The target was the DNA starvation/stationary phase protection protein Dps from Chloroflexota.

Target sequence: MAKKNTVLHEEQQAKLIELLNRRLADVIDLQLQSRQAYWNVEGPHFMALRELFDKVAQGVEEYANLIAGRIVQLGGKAEGTVQTVAMRSSLDRYWLSTAEGNGHIDALSTTLTDFGRHAHYASAQASELNDADSAAILTEIGRGIDKWLWLVSTNQQSGS

Starting minibinder: DEDEDEDEDEDEEEEEEEIRKMRRQLEMLELILREAPDFLDEDDIAFVKRLIRKLREYLEERQ

A model of the two together, with the target as the first chain:
């Protein structure tokens, strides 16, 4: 009885750790993409959005800490170096080479949207694995991403 | 000999469009503070106020 529970628990924990490490790679990639958008957007009319991108990069760093902390609580190792992120991230390619002002904003908005979807998927997966704590963390992250998308959309009202 | 004057006119039109966009951004940020949605925390509000200040200062310099 106890040994069977221990084996099933260990398999579920391994799946959770893998799930969280995939989202850790995504969120680190998102942080780098947010920084890249911040560096490259230019022009006085992007003043507000540039500051928002810096705020996003800072907030995403905190999300990485939340995910990594949960991995360690589950007995895993958080894996977040650049080589691992490049291999694991499921975020779409950032087409920065074609970007003038709006292109940087569109690229980051697309990446934020994609990561929000991944966070919601991962929350549902954690729930299916009976880990309500991981599911709650992933939902909170998704809600934070939705807030920043709302701010971007509201401030992007084009005189275009 | 007159190429330079035409370039200056185009730059002025671009600046006027930029100013118009920035005034719209300012109006939207002011609306955000007036509505003050519950999901914006104290740090978010301080951030929006800082953006408003920067836009106002820039726009006042351009008068």
């Amino acid at each position: 009885m106890a040994k069977k529970n221990t084996v099933l628990h260990e398999e579920q924990q391994a799946k959770l750790i893998e799930l969280l490490n995939r989202r850790l790679a995504d969120v680190i990639d998102l942080q780098l993409q947010s920084r890249q958008a911040y560096w490259n957007v230019e022009g006085p009319h992007f003043m507000a959005l540039r500051e928002l991108f810096d705020k996003v990069a800072q907030g995403v760093e905190e999300y990485a800490n939340l995910i990594a902390g949960r991995i360690v609580q589950l007995g895993g190792k958080a894996e977040g170096t650049v080589q691992t992120v490049a291999m694991r991230s499921s975020l779409d390619r950032y087409w920065l080479s074609t970007a003038e002002g709006n292109g940087h904003i569109d690229a980051l908005s697309t990446t934020l949207t994609d990561f929000g979807r991944h966070a919601h998927y991962a929350s549902a997966q954690a729930s299916e694995l009976n880990d309500a704590d991981s599911a709650a963390i992933l939902t909170e992250i998704g809600r934070g991403i939705d807030k920043w998308l709302w701010l971007v959309s509201t401030n992007q009202q084009s005189g275009s | 000999d007159e190429d330079e004057d035409e370039d200056e006119d185009e730059d002025e039109e671009e600046e006027e469009e930029e100013i118009r966009k920035m005034r719209r951004q300012l109006e939207m940020l002011e609306l955000i503070l007036r509505e003050a949605p519950d999901f914006l925390d104290e740090d978010d509000i301080a951030f929006v106020k800082r953006l408003i200040r920067k836009l106002r200062e820039y726009l006042e310099e351009r008068q």

All structures and changes in binding described here were computed from modelled interfaces, and none was measured.

The first design, E18N+L29F, was predicted to bind more tightly than the starting minibinder and became the baseline. In the binder's first helix, Asn18 still lay against target His45, though this model lacked the hydrogen bond made by Glu18. Phe29, like the leucine before it, only grazed target Ala48 and Asn155, while binder Ile32 gained contact with target Leu151. Neither swap could be credited alone.

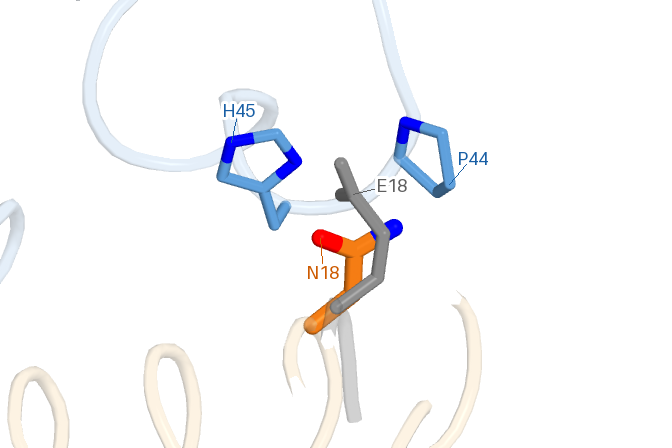
E18N beside target Pro44 and His45, with the old side chain gray, the new one orange and target residues blue. Dashes in these pictures mark polar contacts in a single prediction; the text counts only contacts that most of the models share.

M28A increased predicted affinity and was carried forward. Alanine kept the methionine's contact with target Thr154. Binder Gln25 gained a hydrogen bond to the target's His45 backbone and a contact with Leu49, and binder Phe29 reached target Leu52. The smaller side chain probably let the first helix settle closer.

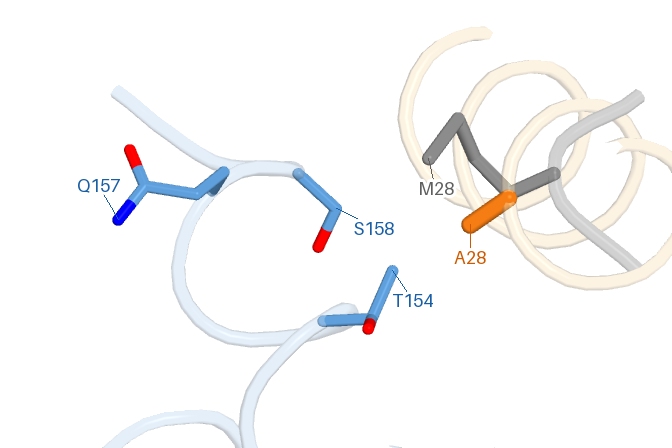
M28A with target Thr154, Gln157 and Ser158.

Q25H+F47L was computed to be unfavorable. His25 formed a hydrogen bond to target Asn155 but gave up the one to the His45 backbone. In the second helix, Leu47 retained target Glu51 and Lys55 but missed Leu52, which the larger phenylalanine had reached. Either loss could have contributed.

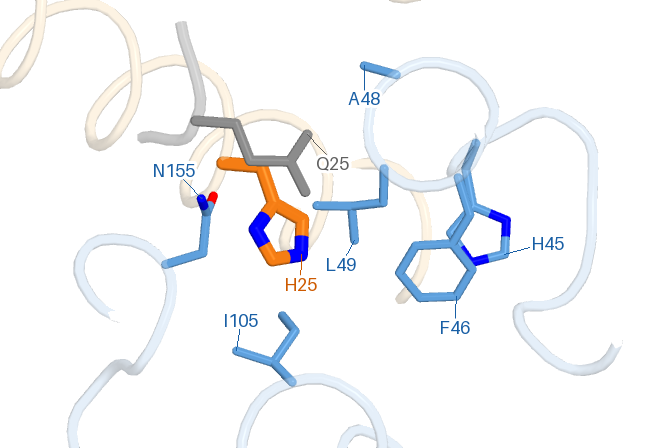
Q25H with target His45, Leu49 and Asn155.

N18S left predicted affinity essentially unchanged, and the baseline kept asparagine. In this comparison both residues touched target His45 and hydrogen-bonded to it, suggesting that either small polar side chain could serve.

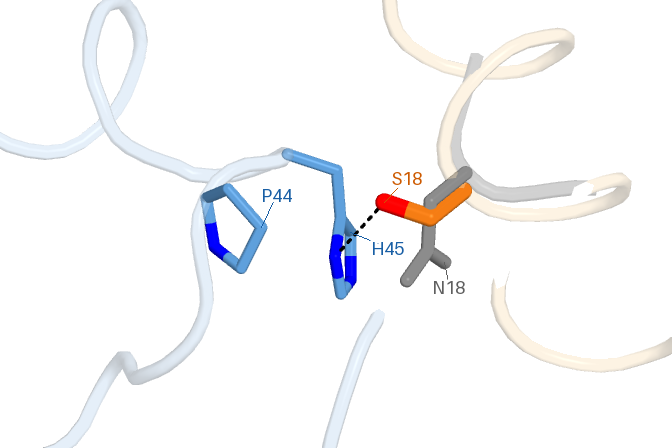
N18S next to target Pro44 and His45.

F29N+D44W was predicted to bind much more weakly. Asn29 traded the nonpolar contact with target Leu52 for a hydrogen bond to Asn155. Trp44, in the second helix, lay against target Lys147, Trp148 and Leu151 but could not replace the aspartate's salt bridge to Lys147. The added aromatic surface apparently did not compensate for the combined losses.

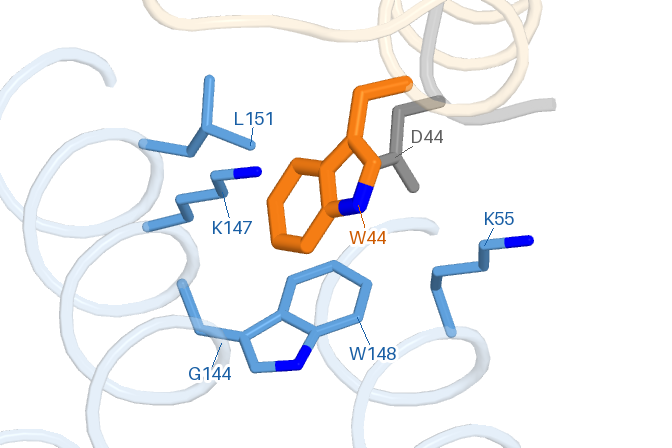
D44W among target Lys55, Lys147, Trp148 and Leu151.

With K54I, predicted affinity decreased. Binder Lys54, in the second helix, had formed a salt bridge with target Glu51, whereas isoleucine touched Met47 instead. Binder Met22 lost its own contact with Met47, and Phe29 lost target Leu52. Charge pairing seemed more useful here than a branched hydrocarbon.

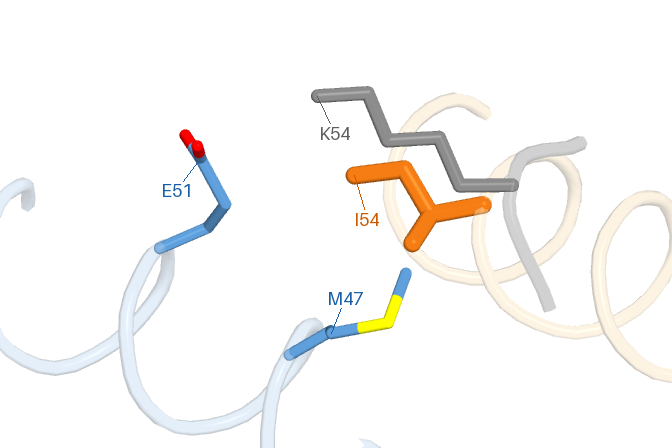
K54I with target Met47 and Glu51.

N18Y+L51H was far inferior by the score, and the model could not place the binder reliably. In the baseline, Asn18 had bonded to target His45, and Leu51 had rested on target Ala48 and Glu51. Extra bulk at the first site or polarity at the second might have been responsible, but there were no dependable contacts to check.

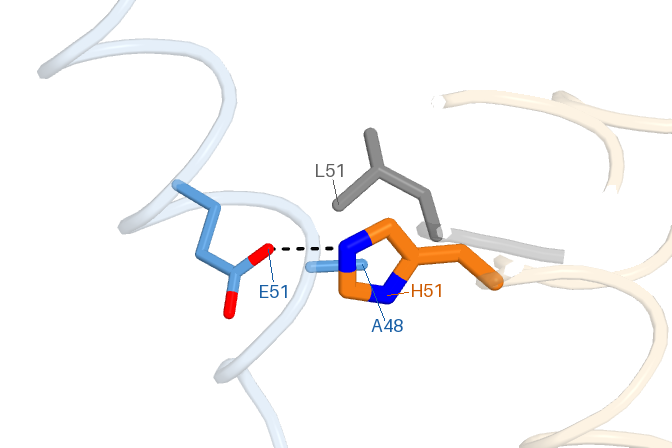
L51H near target Ala48 and Glu51.

F39M was computed to be favorable and entered the baseline. This residue, in the loop between the binder's helices, contacted target Lys147 and Trp150 both before and after the swap. The flexible methionine may have fitted them better than a rigid ring, although the contacts did not explain the gain.

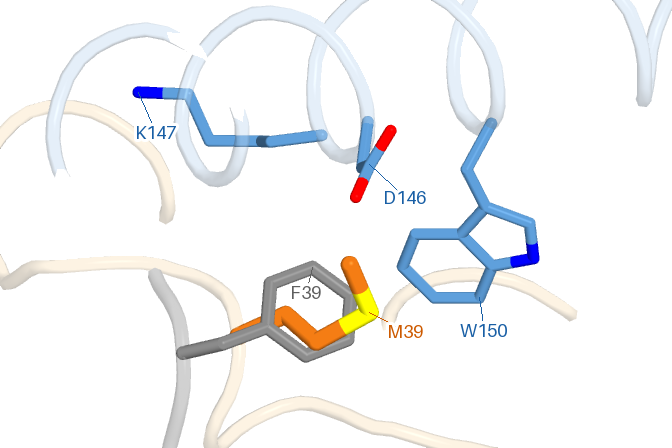
F39M with target Asp146, Lys147 and Trp150.

L51M lowered predicted affinity. Methionine met the same target residues as leucine, Ala48 and Glu51. Elsewhere, binder Asp44 gained a salt bridge to target Lys55, but Phe29 lost target Leu52. Leucine's branched shape possibly held the helices in a better position.

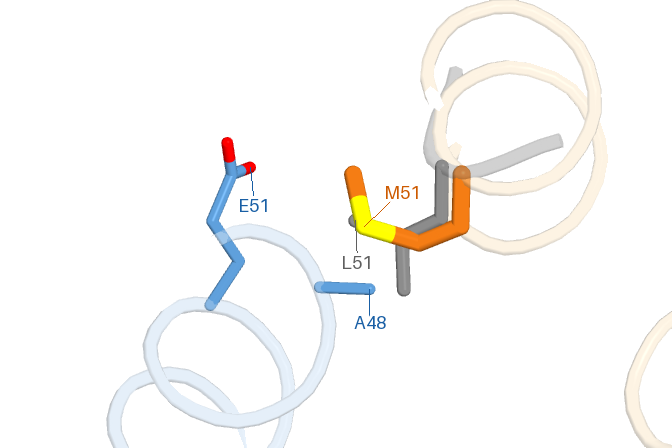
L51M against target Ala48 and Glu51.

A28H+V48I caused a large decrease in predicted affinity. Ala28 had sat against target Thr154 and Asn155, which histidine only skimmed. Binder residue 48, in the second helix, stayed marginal to target Leu151 as either valine or isoleucine. Binder Gln25, Phe29 and Ile32 lost target Leu49, Leu52 and Thr154, respectively, consistent with added bulk displacing the first helix.

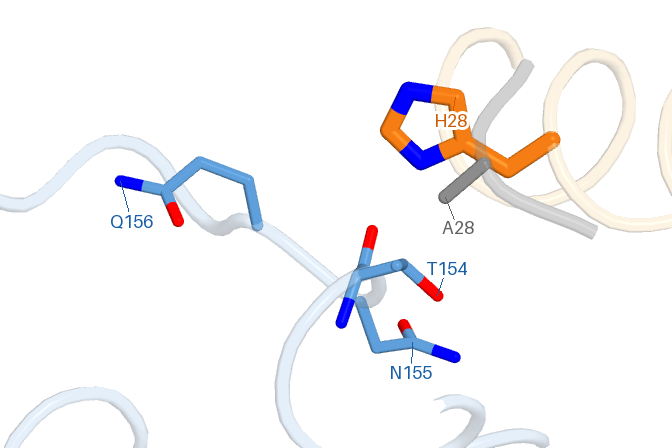
A28H with target Thr154, Asn155 and Gln156.

E35Q was neutral by the score and was not retained. Glu35, late in the first helix, had made no persistent contact with the target. Glutamine reached target Trp150, but this brought no evident benefit.

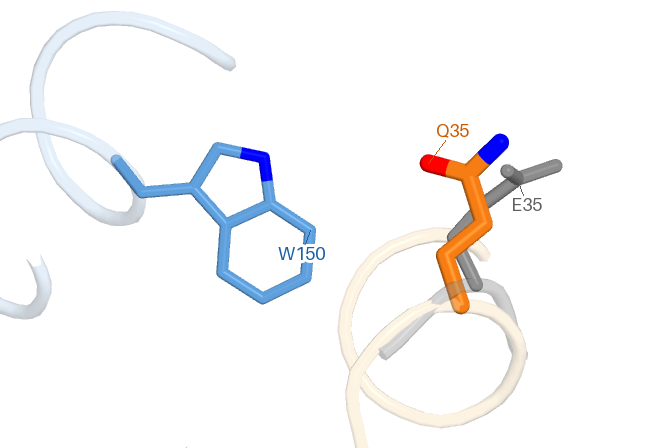
E35Q beside target Trp150.

M22S was computed to be strongly unfavorable. Met22 had extended from the first helix to target His45 and Met47, while serine scarcely reached His45 alone. As the only swap in this design, it pointed to a need for a long, nonpolar side chain there.

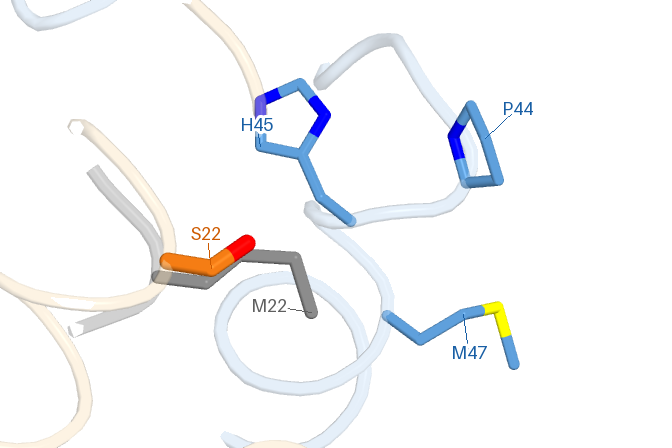
M22S with target Pro44, His45 and Met47.

The A28Q+L55M design was predicted to bind far more weakly. Gln28 touched target Thr154 but no longer Asn155, while Met55, in the second helix, kept the leucine's contact with target Ala48. Binder Gln25 and Phe29 again lost target Leu49 and Leu52. The pattern fitted crowding at position 28, though a cost from L55M could not be excluded.

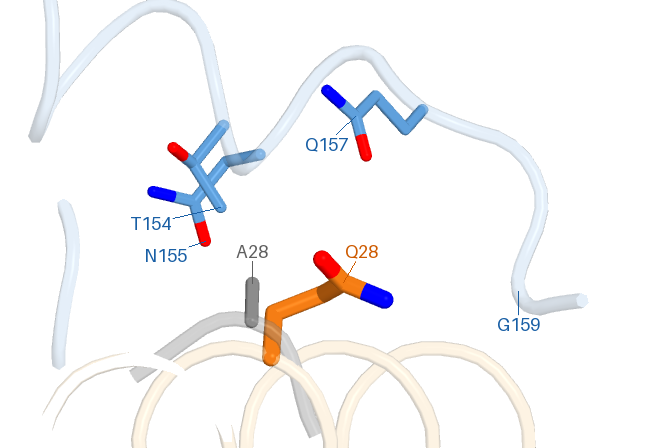
A28Q near target Thr154, Asn155 and Gln157.

Predicted affinity fell sharply with A36W+F47R, and no reliable binding arrangement emerged. Ala36, in the binder's loop, had lain against target Trp150, where tryptophan may have been too large. Phe47 had covered target Glu51, Leu52 and Lys55, and arginine would have brought a positive charge close to that lysine. The two effects could not be separated.

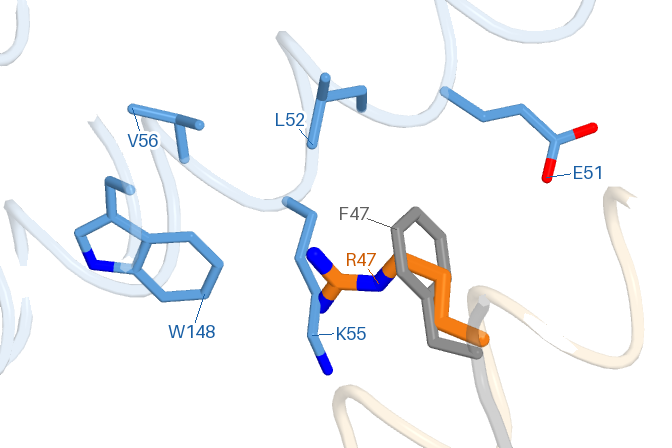
F47R laid onto the earlier design's pose, with target Glu51, Leu52 and Lys55.

L40F was inferior by the score. The larger loop residue kept target Lys147 and added Leu151, which binder Phe29 and Val48 also reached. However, binder Gln25 and Phe29 lost target Leu49 and Leu52. The ring appeared to shift the binder toward Leu151 at the expense of more useful packing.

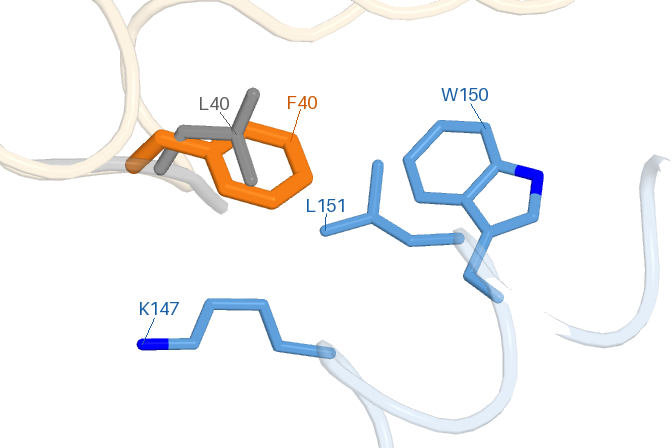
L40F with target Lys147, Trp150 and Leu151.

A28G was predicted to weaken binding. Without the alanine methyl group, contact with target Thr154 became tenuous and that with Asn155 disappeared, as did the packing of binder Gln25 and Phe29 on target Leu49 and Leu52. Glycine also tends to destabilize helices. Alanine thus seemed large enough to make contact yet small enough to allow a close approach.

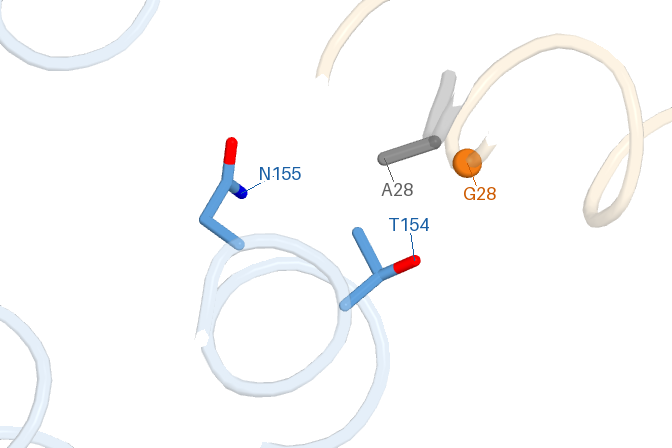
A28G beside target Thr154 and Asn155.

K21Q+R24F raised predicted affinity and became the baseline. In the first helix, Lys21 had only brushed the target, whereas Gln21 lay against His45 and hydrogen-bonded to Asn102 and Gln157. Phe24 gave up the arginine's hydrogen bond to the target's Ser158 backbone and spread across Asn155, Gln156 and Gln157. Binder Met39 also gained target Asp146. Both swaps plausibly helped, but neither was tested alone.

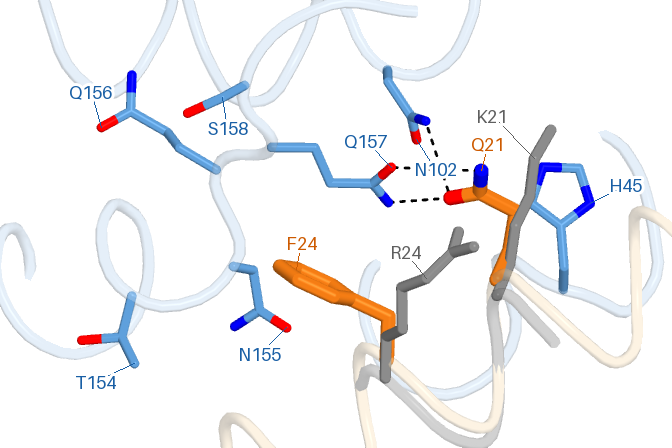
R24F and K21Q with target His45, Asn102, Asn155, Gln156 and Gln157.

M22F+F29S was computed to be highly unfavorable, leaving the binder's position uncertain. The swaps altered two nonpolar contacts, Met22 with target His45 and Met47, and Phe29 with target Leu52. A rigid ring may have fitted poorly at the first site, and serine was probably too short and polar for the second.

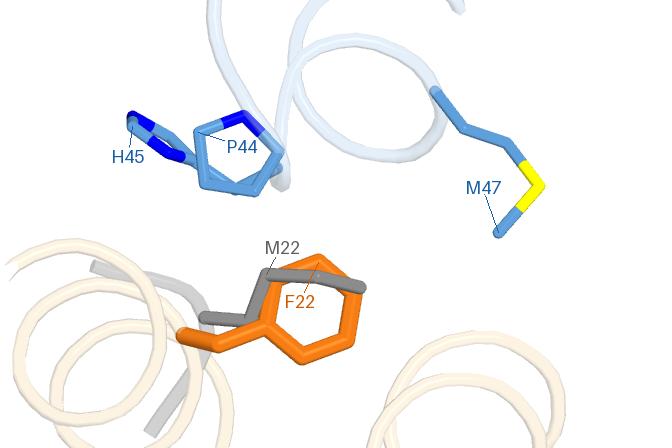
M22F with target Pro44, His45 and Met47.

The best design overall carried E18N+K21Q+R24F+M28A+L29F+F39M. It was predicted to bind much more tightly than the starting minibinder, and its interface was modelled with confidence.

Best design: DEDEDEDEDEDEEEEEENIRQMRFQLEAFELILREAPDMLDEDDIAFVKRLIRKLREYLEERQ

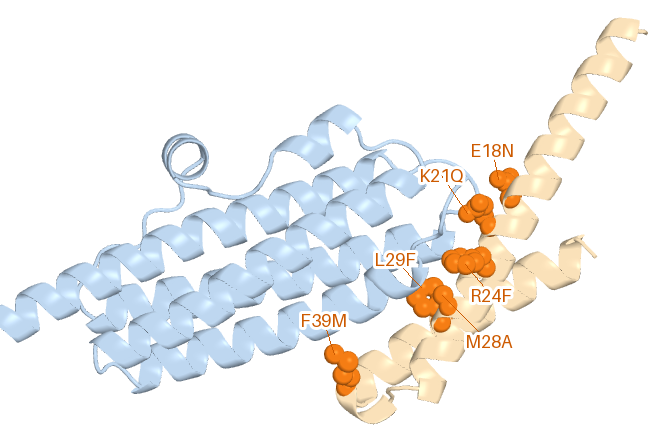
The whole final complex, with the target pale blue, the binder pale orange and side chains that differ from the start as orange spheres.

Along the binder's first helix, the predictions favored a small polar residue at 18 and glutamines at 21 and 25 around target His45, with methionine at 22 reaching Met47. They preferred alanine at 28 against target Thr154 and Asn155. Phenylalanine at 24 covered target Asn155 to Gln157, and at 29 it reached Leu52, although Gln21, Phe24 and Phe29 each arrived in a paired swap. Near target Lys147 and Trp150, the favored surface was nonpolar and modest in size: Ile32, Ala36, Met39 and Leu40.

On the second helix, the predictions favored keeping Phe47 and Leu51 over the target stretch from Ala48 to Lys55, with binder Asp44 opposite target Lys147 and binder Lys54 opposite target Glu51. They argued against removing those salt bridges, shortening Met22, enlarging Leu40, or placing either glycine or a bulky residue at 28. New contacts did not compensate in designs that also loosened the packing of binder Gln25 and Phe29 on target Leu49 and Leu52.